The binder covers a patch of a lipocalin-like domain-containing protein from Burkholderiales. A largely hydrophobic helical stretch forms one part of this surface, with strands and loops beside it that offer charged side chains and exposed backbone. The binder is a helical miniprotein of 64 residues.

Target sequence: MLMMAFASSANADQNLLGQWKSDSDISMRFNTERAKLDSKTALFLSQVMGHMTLTFTADAMTSELPDLETRTQEGRKRPLTGFRETHPYCVLGVASDSVAVKTVAAVTGRDTIIVYNFIGPDMLWVYAGGEDNSQSLHLREYYVRVKDVPQPETPKSAQP

Starting binder: MSIRDLTPEQLARLRRLVEEIKDFLPGRAARKADESPDAVIEYLLERGYDLDGPYHFLAAADDD

Predicted complex (target, then binder):
């Protein structure tokens, strides 16, 4: 009786599902106003934020960054090799407007925790930098939901 | 963790990333990059950073 009516559980984790695109303008406005960025760091981030895509299904998350070309302060071109990585994830906790997720860092193999922070149903942000013991740098990357669903005929609400 | 805990594939991936971003590194990380890509990687691993994305090393940038 109750099992098929799964309208339940997780408000914020249901909101996570779907596809999200990084937004350079929103992210860099926050970062230049709040984070301690030197000019080289800001130049790099301004060229990379805006390009990442996140996709969440019920059991996996995919991060995709295209191959990019960056420019140094002197105008030199540098490649940045993109990636597409898919990992299982586990929801650790749900609050009214955030979801904490455990997954595995692809390069180091260590467990990592990511908190997705929602601003309404169509925007989220994550911390994009870490801290060290001598200085905190709290970068954010803002993502906007990708609204176009190219997949038409699968009424996915057809969760049985 | 140390650089010796990485597989060859992981290490090659990190070396490529360091070479691609080294002109954007600030502070001590920039000086480590002048020594070698492995010096940057070791420095960041000693500080406990997750090196999976192009941004995390920038948070380490910082104390001279």
């Amino acid at each position: 009786m109750l099992m098929m009516a799964f309208a339940s559980s997780a408000n914020a984790d249901q909101n996570l599902l779907g596809q999200w695109k990084s937004d350079s303008d929103i992210s860099m406005r926050f970062n230049t106003e709040r984070a301690k960025l030197d000019s080289k760091t800001a130049l790099f981030l301004s060229q990379v934020m805006g390009h990442m895509t996140l996709t969440f299904t019920a059991d996996a998350m995919t991060s995709e960054l295209p191959d990019l070309e960056t420019r140094t302060q002197e105008g030199r071109k540098r490649p940045l090799t993109g990636f597409r990585e898919t990992h299982p994830y586990c929801v650790l906790g749900v609050a009214s407007d955030s979801v904490a997720v455990k997954t595995v860092a692809a390069v180091t193999g260590r467990d990592t925790i990511i908190v997705y922070n929602f601003i309404g149903p169509d925007m989220l942000w994550v911390y994009a930098g870490g801290e060290d013991n001598s200085q905190s740098l709290h970068l954010r990357e803002y993502y906007v939901r990708v609204k176009d669903v190219p997949q038409p005929e699968t009424p996915k609400s057809a969760q049985p | 963790m140390s650089i010796r805990d990485l597989t060859p594939e992981q290490l090659a991936r990190l070396r490529r990333l360091v070479e691609e971003i080294k002109d954007f590194l600030p502070g001590r990380a920039a000086r480590k990059a002048d020594e070698s890509p492995d010096a940057v990687i070791e420095y960041l691993l000693e500080r406990g950073y997750d090196l999976d994305g192009p941004y995390h090393f920038l948070a380490a940038a910082d104390d001279d």

All structures and rankings here are predictions, and none has been checked by experiment. Each variant changes the binder and is compared with the running best, which is initially the starting design.

## Variant 1: L17F/A59L

L17F/A59L scores level with the starting design and is not kept. In the binder's first helix, F17 rests against target L80, which leucine only grazed. In the fourth helix, L59 keeps alanine's contact with target G129 and also reaches L139. The extra hydrophobic contact brings no net gain.

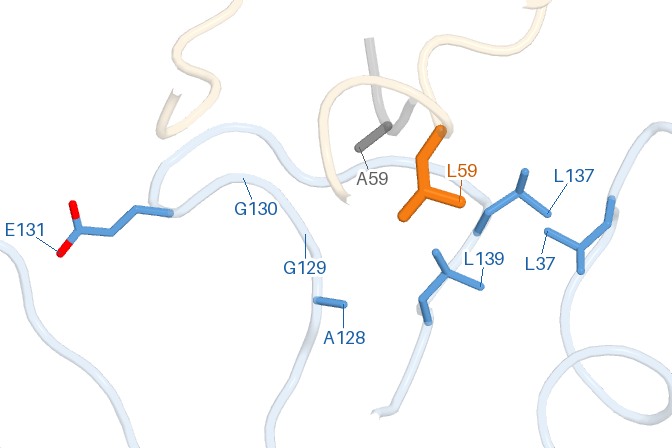
A59L near target G129 and L139, with the old side chain gray, the new one orange and target residues blue. Only one of the repeated predictions is pictured each time, with dashes for its possible hydrogen bonds; a bond that most other predictions lack is treated as absent in the text.

## Variant 2: E20I/F24E/L58T

E20I/F24E/L58T ranks far lower, and the binder cannot be placed reliably. Before the changes, binder E20 hydrogen-bonds to target T81, F24 nestles among target L43, F44 and T70 to T72, and L58 leans on target F44. Exchanging a polar group for a greasy one and two greasy groups for polar ones plausibly mismatches all three sites.

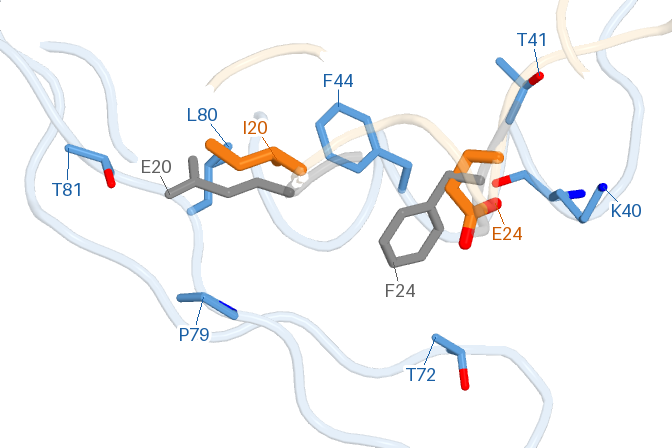
F24E and E20I overlaid on the earlier pose, near target F44, T72 and T81.

## Variant 3: R16S

R16S leaves the ranking essentially unchanged and is set aside. Serine gives up the arginine's contact with target T81, while binder Q10 picks up target T108. This first-helix arginine appears dispensable.

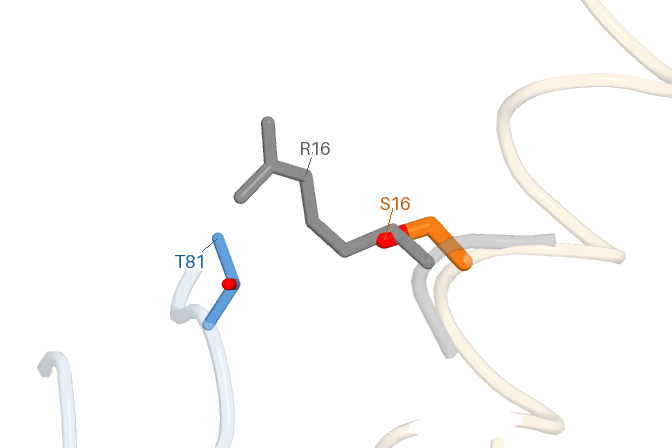
R16S beside target T81.

## Variant 4: Y49V

Y49V ties with the running best, which stays. The loop tyrosine lies along target G130 to D132 and hydrogen-bonds to the backbone there, whereas valine makes no lasting contact. These interactions evidently add little to predicted binding.

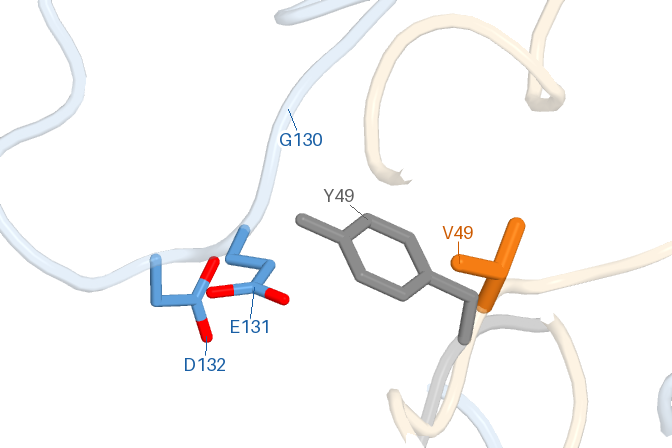
Y49V beside target G130, E131 and D132.

## Variant 5: R47P/L58V

Predicted binding is much weaker for R47P/L58V, whose placement is uncertain. The changes remove a salt bridge from binder R47 to target D132 and shorten the side chain facing target F44. Proline may disrupt the third helix, and β-branched valine may suit the fourth poorly, but their effects cannot be separated.

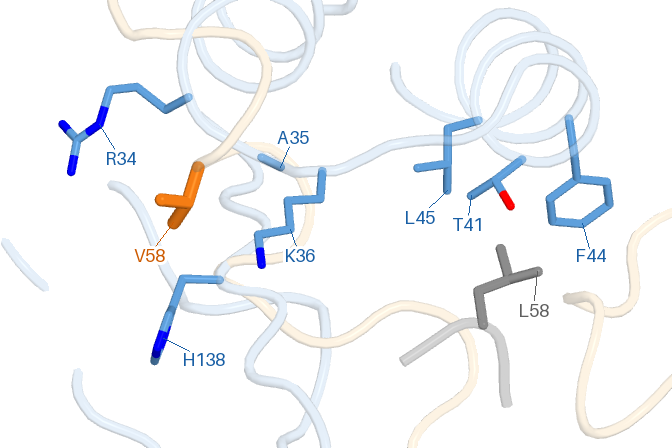
L58V overlaid on the earlier pose, near target T41, F44 and L45.

## Variant 6: E20K/F24Y

E20K/F24Y is strongly disfavored by the calculation and yields no dependable complex. Lysine reverses the charge beside target T81 and cannot accept hydrogen bonds as glutamate does. Tyrosine adds a hydroxyl that may not fit where binder F24 meets target L43 and F44. Either could be responsible.

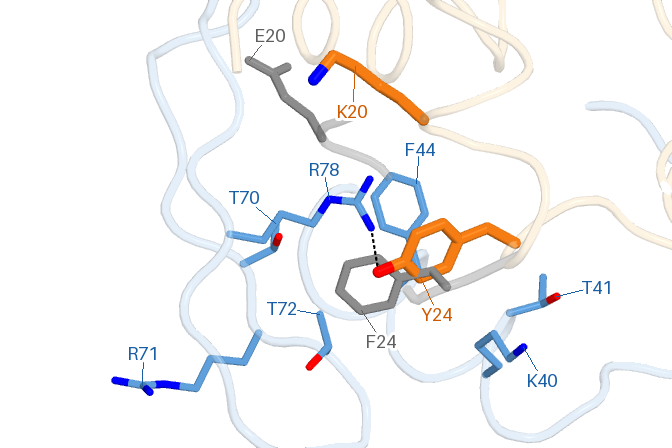
F24Y and E20K near target F44, T70, T72 and R78.

## Variant 7: D52R/Y55F/H56F

D52R/Y55F/H56F scores about the same and is not adopted. Binder R52 still touches target A105 but loses aspartate's hydrogen bonds to the A106 and V107 backbone. F55 preserves tyrosine's contacts with target L45, V48 and E141, while F56 loses histidine's contact with target G129. Binder L58 shifts from target F44 to L139, so gains may offset losses.

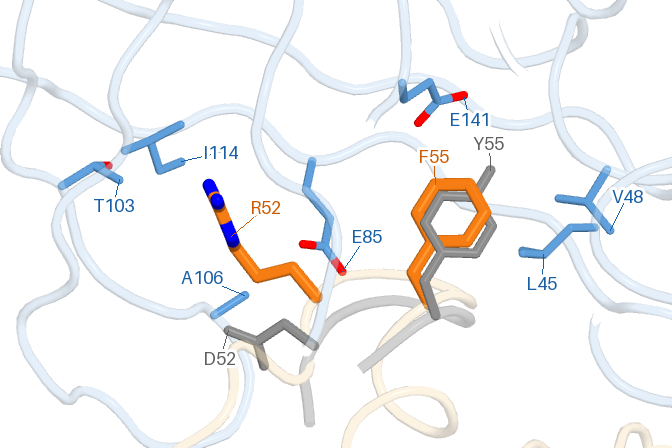
Y55F and D52R near target L45, V48, A106 and E141.

## Variant 8: E20Q

With E20Q the ranking holds steady, as does the running best. Glutamine lies along target P79 to T81 just as glutamate does, with hydrogen bonds to both the side chain and backbone of T81. Position 20 therefore seems not to need a negative charge when those bonds survive.

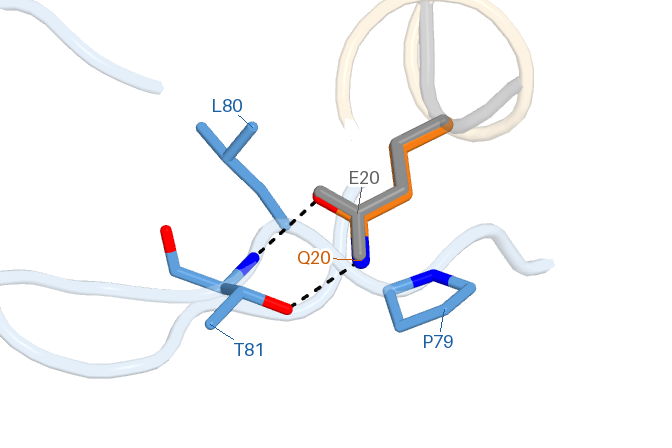
E20Q beside target P79, L80 and T81.

## Variant 9: F24Q/G48K/Y55A

F24Q/G48K/Y55A is far inferior by the score, with no trustworthy binding geometry. It strips away the rings that cover target L43 and F44 (binder F24) and target L45 and V48 (binder Y55). Lost hydrophobic burial is a likely cause, although replacing G48, which has no stable target contact, could also strain the binder's loop.

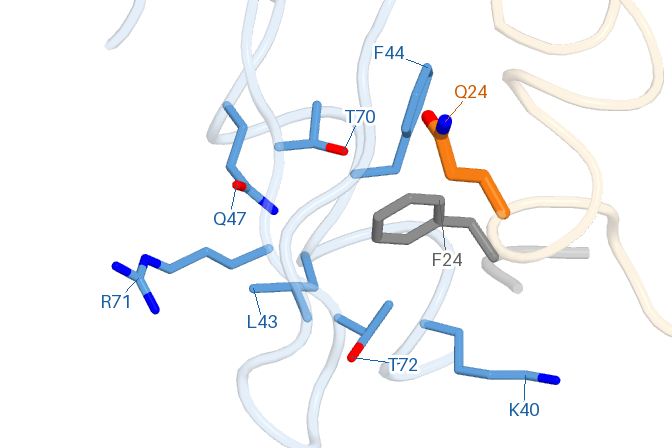
F24Q overlaid on the earlier pose, near target L43, F44 and T70 to T72.

## Variant 10: P26E/P54W/A59S

P26E/P54W/A59S scores far below the running best, and its position on the target is unresolved. Originally, binder P26 touches target D38, P54 fits against target F44 and F83, and A59 meets target G129. Glutamate might be repelled by D38, and tryptophan might be too large for the proline's place.

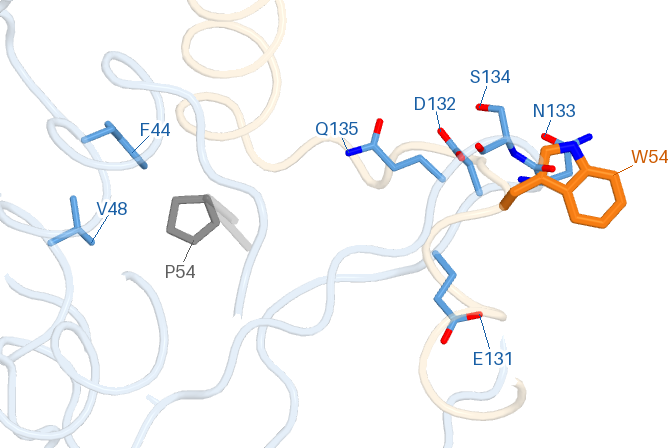
P54W overlaid on the earlier pose, near target F44 and V48.

## Variant 11: D50Y/D52F

D50Y/D52F ranks neither higher nor lower and is left behind. In this binder loop, Y50 settles against target T108 and R110, where aspartate made only glancing contact with T108 and its surroundings. F52 loses the hydrogen bonds to target A106 and V107 and merely brushes target S63. One change may compensate for the other.

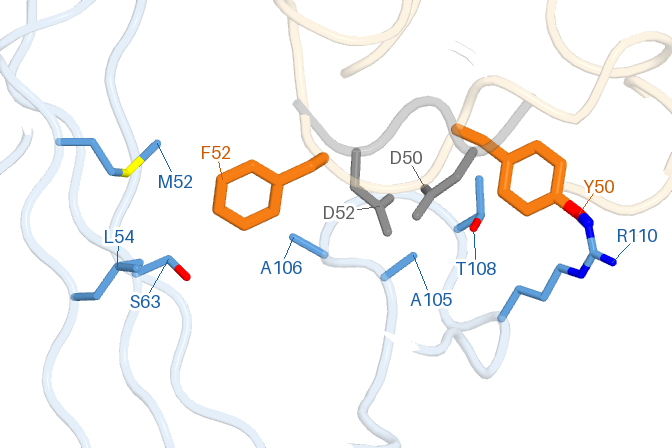
D50Y and D52F near target S63, A106, T108 and R110.

## Variant 12: D23E/D63E

D23E/D63E scores above the starting design and becomes the running best. In the first helix, E23 keeps aspartate's contact with target T72 and its salt bridge to R78, and the longer side chain also pairs with target R76. Near the binder's end, E63 loses a hydrogen bond to target S134. The added salt bridge is the likelier benefit, though neither change is tested alone.

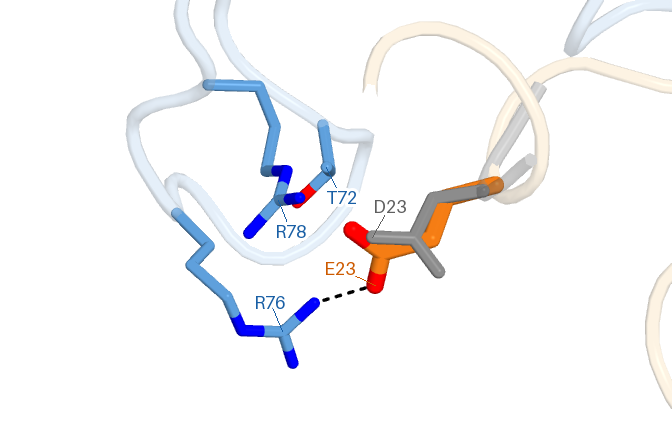
D23E beside target T72, R76 and R78.

## Variant 13: E23W

E23W weakens predicted binding and is dropped. Tryptophan touches target T72 and R78 but cannot form glutamate's salt bridges, and binder P26 loses contact with target D38. This arginine-rich site appears to prefer an opposite charge to a large ring.

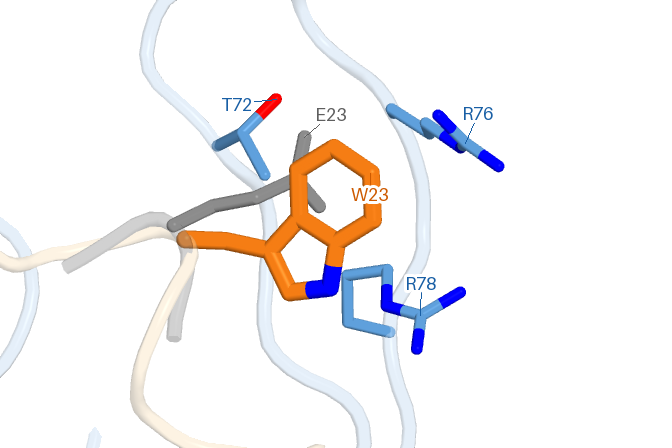
E23W beside target T72, R76 and R78.

## Variant 14: L58Y

L58Y scores on a par with the running best and is not retained. Tyrosine meets target T41 and F44, as leucine now does, while the backbone hydrogen bond between binder L25 and target K40 disappears. The fourth helix has room for a ring here.

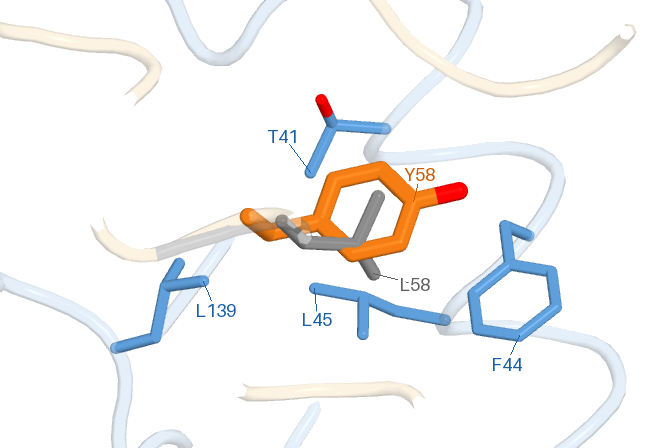
L58Y near target T41, F44, L45 and L139.

## Variant 15: M1L/L17E/P26L

M1L/L17E/P26L ranks much lower, and no convincing arrangement emerges. Beforehand, binder M1 touches target T108, L17 skims target L80, and P26 meets target D38. A charge at position 17 might disturb the binder's own hydrophobic packing, or losing proline might loosen its loop, but these light contacts do not explain the drop.

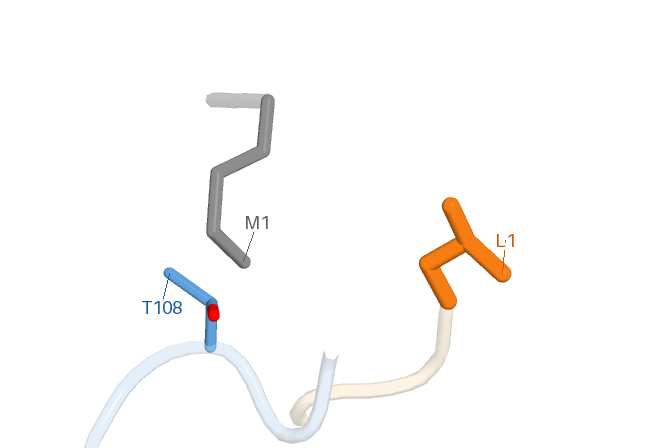
M1L overlaid on the earlier pose, beside target T108.

## Variant 16: L58F

L58F is favored by the calculation and is carried forward. Phenylalanine has the same partners as leucine, target T41 and F44, so the contacts alone do not explain the gain. Its flat ring may fit better against F44, with tyrosine's hydroxyl perhaps cancelling that advantage in variant 14.

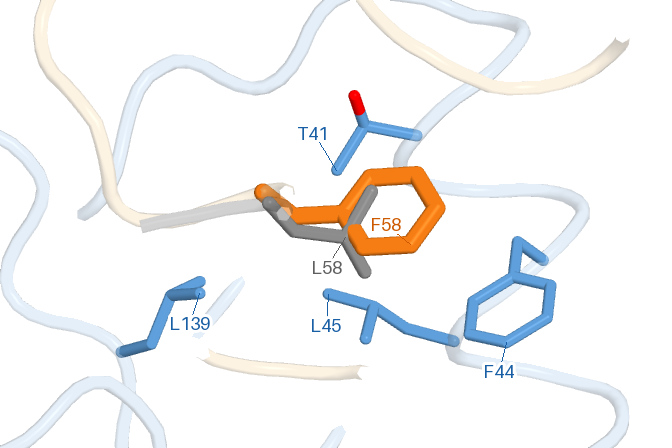
L58F near target T41, F44, L45 and L139.

## Variant 17: Q10K/H56E/F58Y

Q10K/H56E/F58Y ranks higher and takes over as the running best. Where glutamine now only grazes the target, K10 hydrogen-bonds to the target A106 backbone and lies against V107. E56 extends histidine's contact from target G129 to G130, and Y58 keeps target T41 and F44. Elsewhere, binder D50 gains a hydrogen bond to target T108, and binder E23 is no longer close to the like-charged target E74. Tyrosine alone brought no gain over leucine, which points toward the other changes without isolating either.

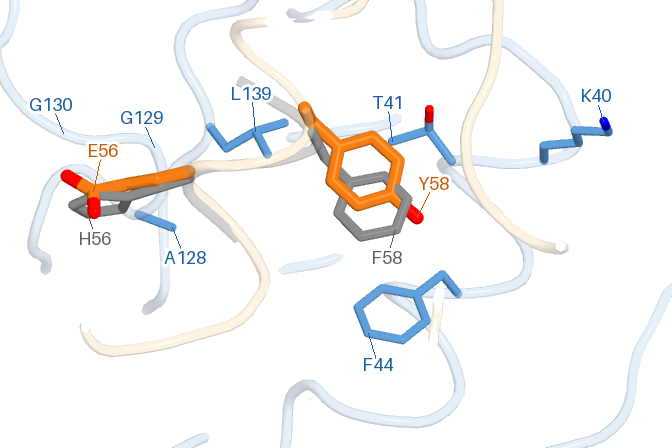
F58Y and H56E near target T41, F44, G129 and G130.

## Variant 18: D52L

D52L is inferior by the score and is discarded. Aspartate hydrogen-bonds to the backbone of target A106 and V107, whereas leucine only brushes target F83 and A106. Binder M1 and Y49 also lose target R110. The missing bonds may explain the decline, but variants 7 and 11 lose them without net cost, so their value seems to depend on the surrounding residues.

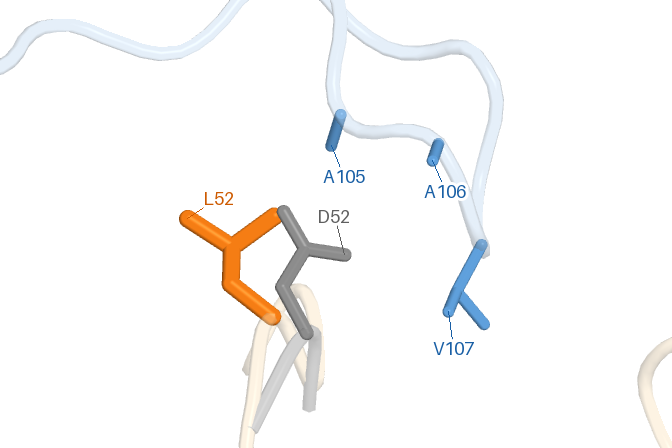
D52L beside target A105, A106 and V107.

## What the target wants

The best design overall is variant 17, which carries Q10K/D23E/H56E/L58Y/D63E and ranks far above the start, with a confidently predicted interface.

Final binder: MSIRDLTPEKLARLRRLVEEIKEFLPGRAARKADESPDAVIEYLLERGYDLDGPYEFYAAADED

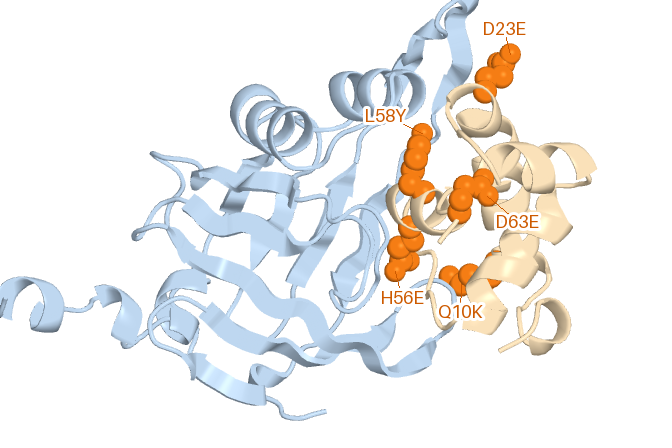
The final complex, with the target pale blue, the binder pale orange and the side chains that differ from the start as orange spheres.

The predictions favor hydrophobic cover for the target's helical stretch around F44, supplied by binder I21, F24, P54, Y55 and an aromatic residue at 58. Phenylalanine is the only single change at 58 that scores higher, although tyrosine serves in the final combination. Every variant replacing F24 fares far worse, always alongside other changes.

Around this center, the predictions favor matched polar groups: glutamate at binder position 23 for target R76 and R78, glutamate or glutamine at 20 for target T81, and aspartate at 52 for the target A106 and V107 backbone. Binder K10, R13 and D50 add links to target A106, E85 and R110, respectively, while the side chains at binder positions 16 and 49 appear expendable.

Tryptophan at 23 and a lone leucine substitution at 52 are best avoided. More tentatively, so are polar replacements for F24, bulk at 54, alanine at 55 and short β-branched residues at 58, each seen only in combinations that score far lower.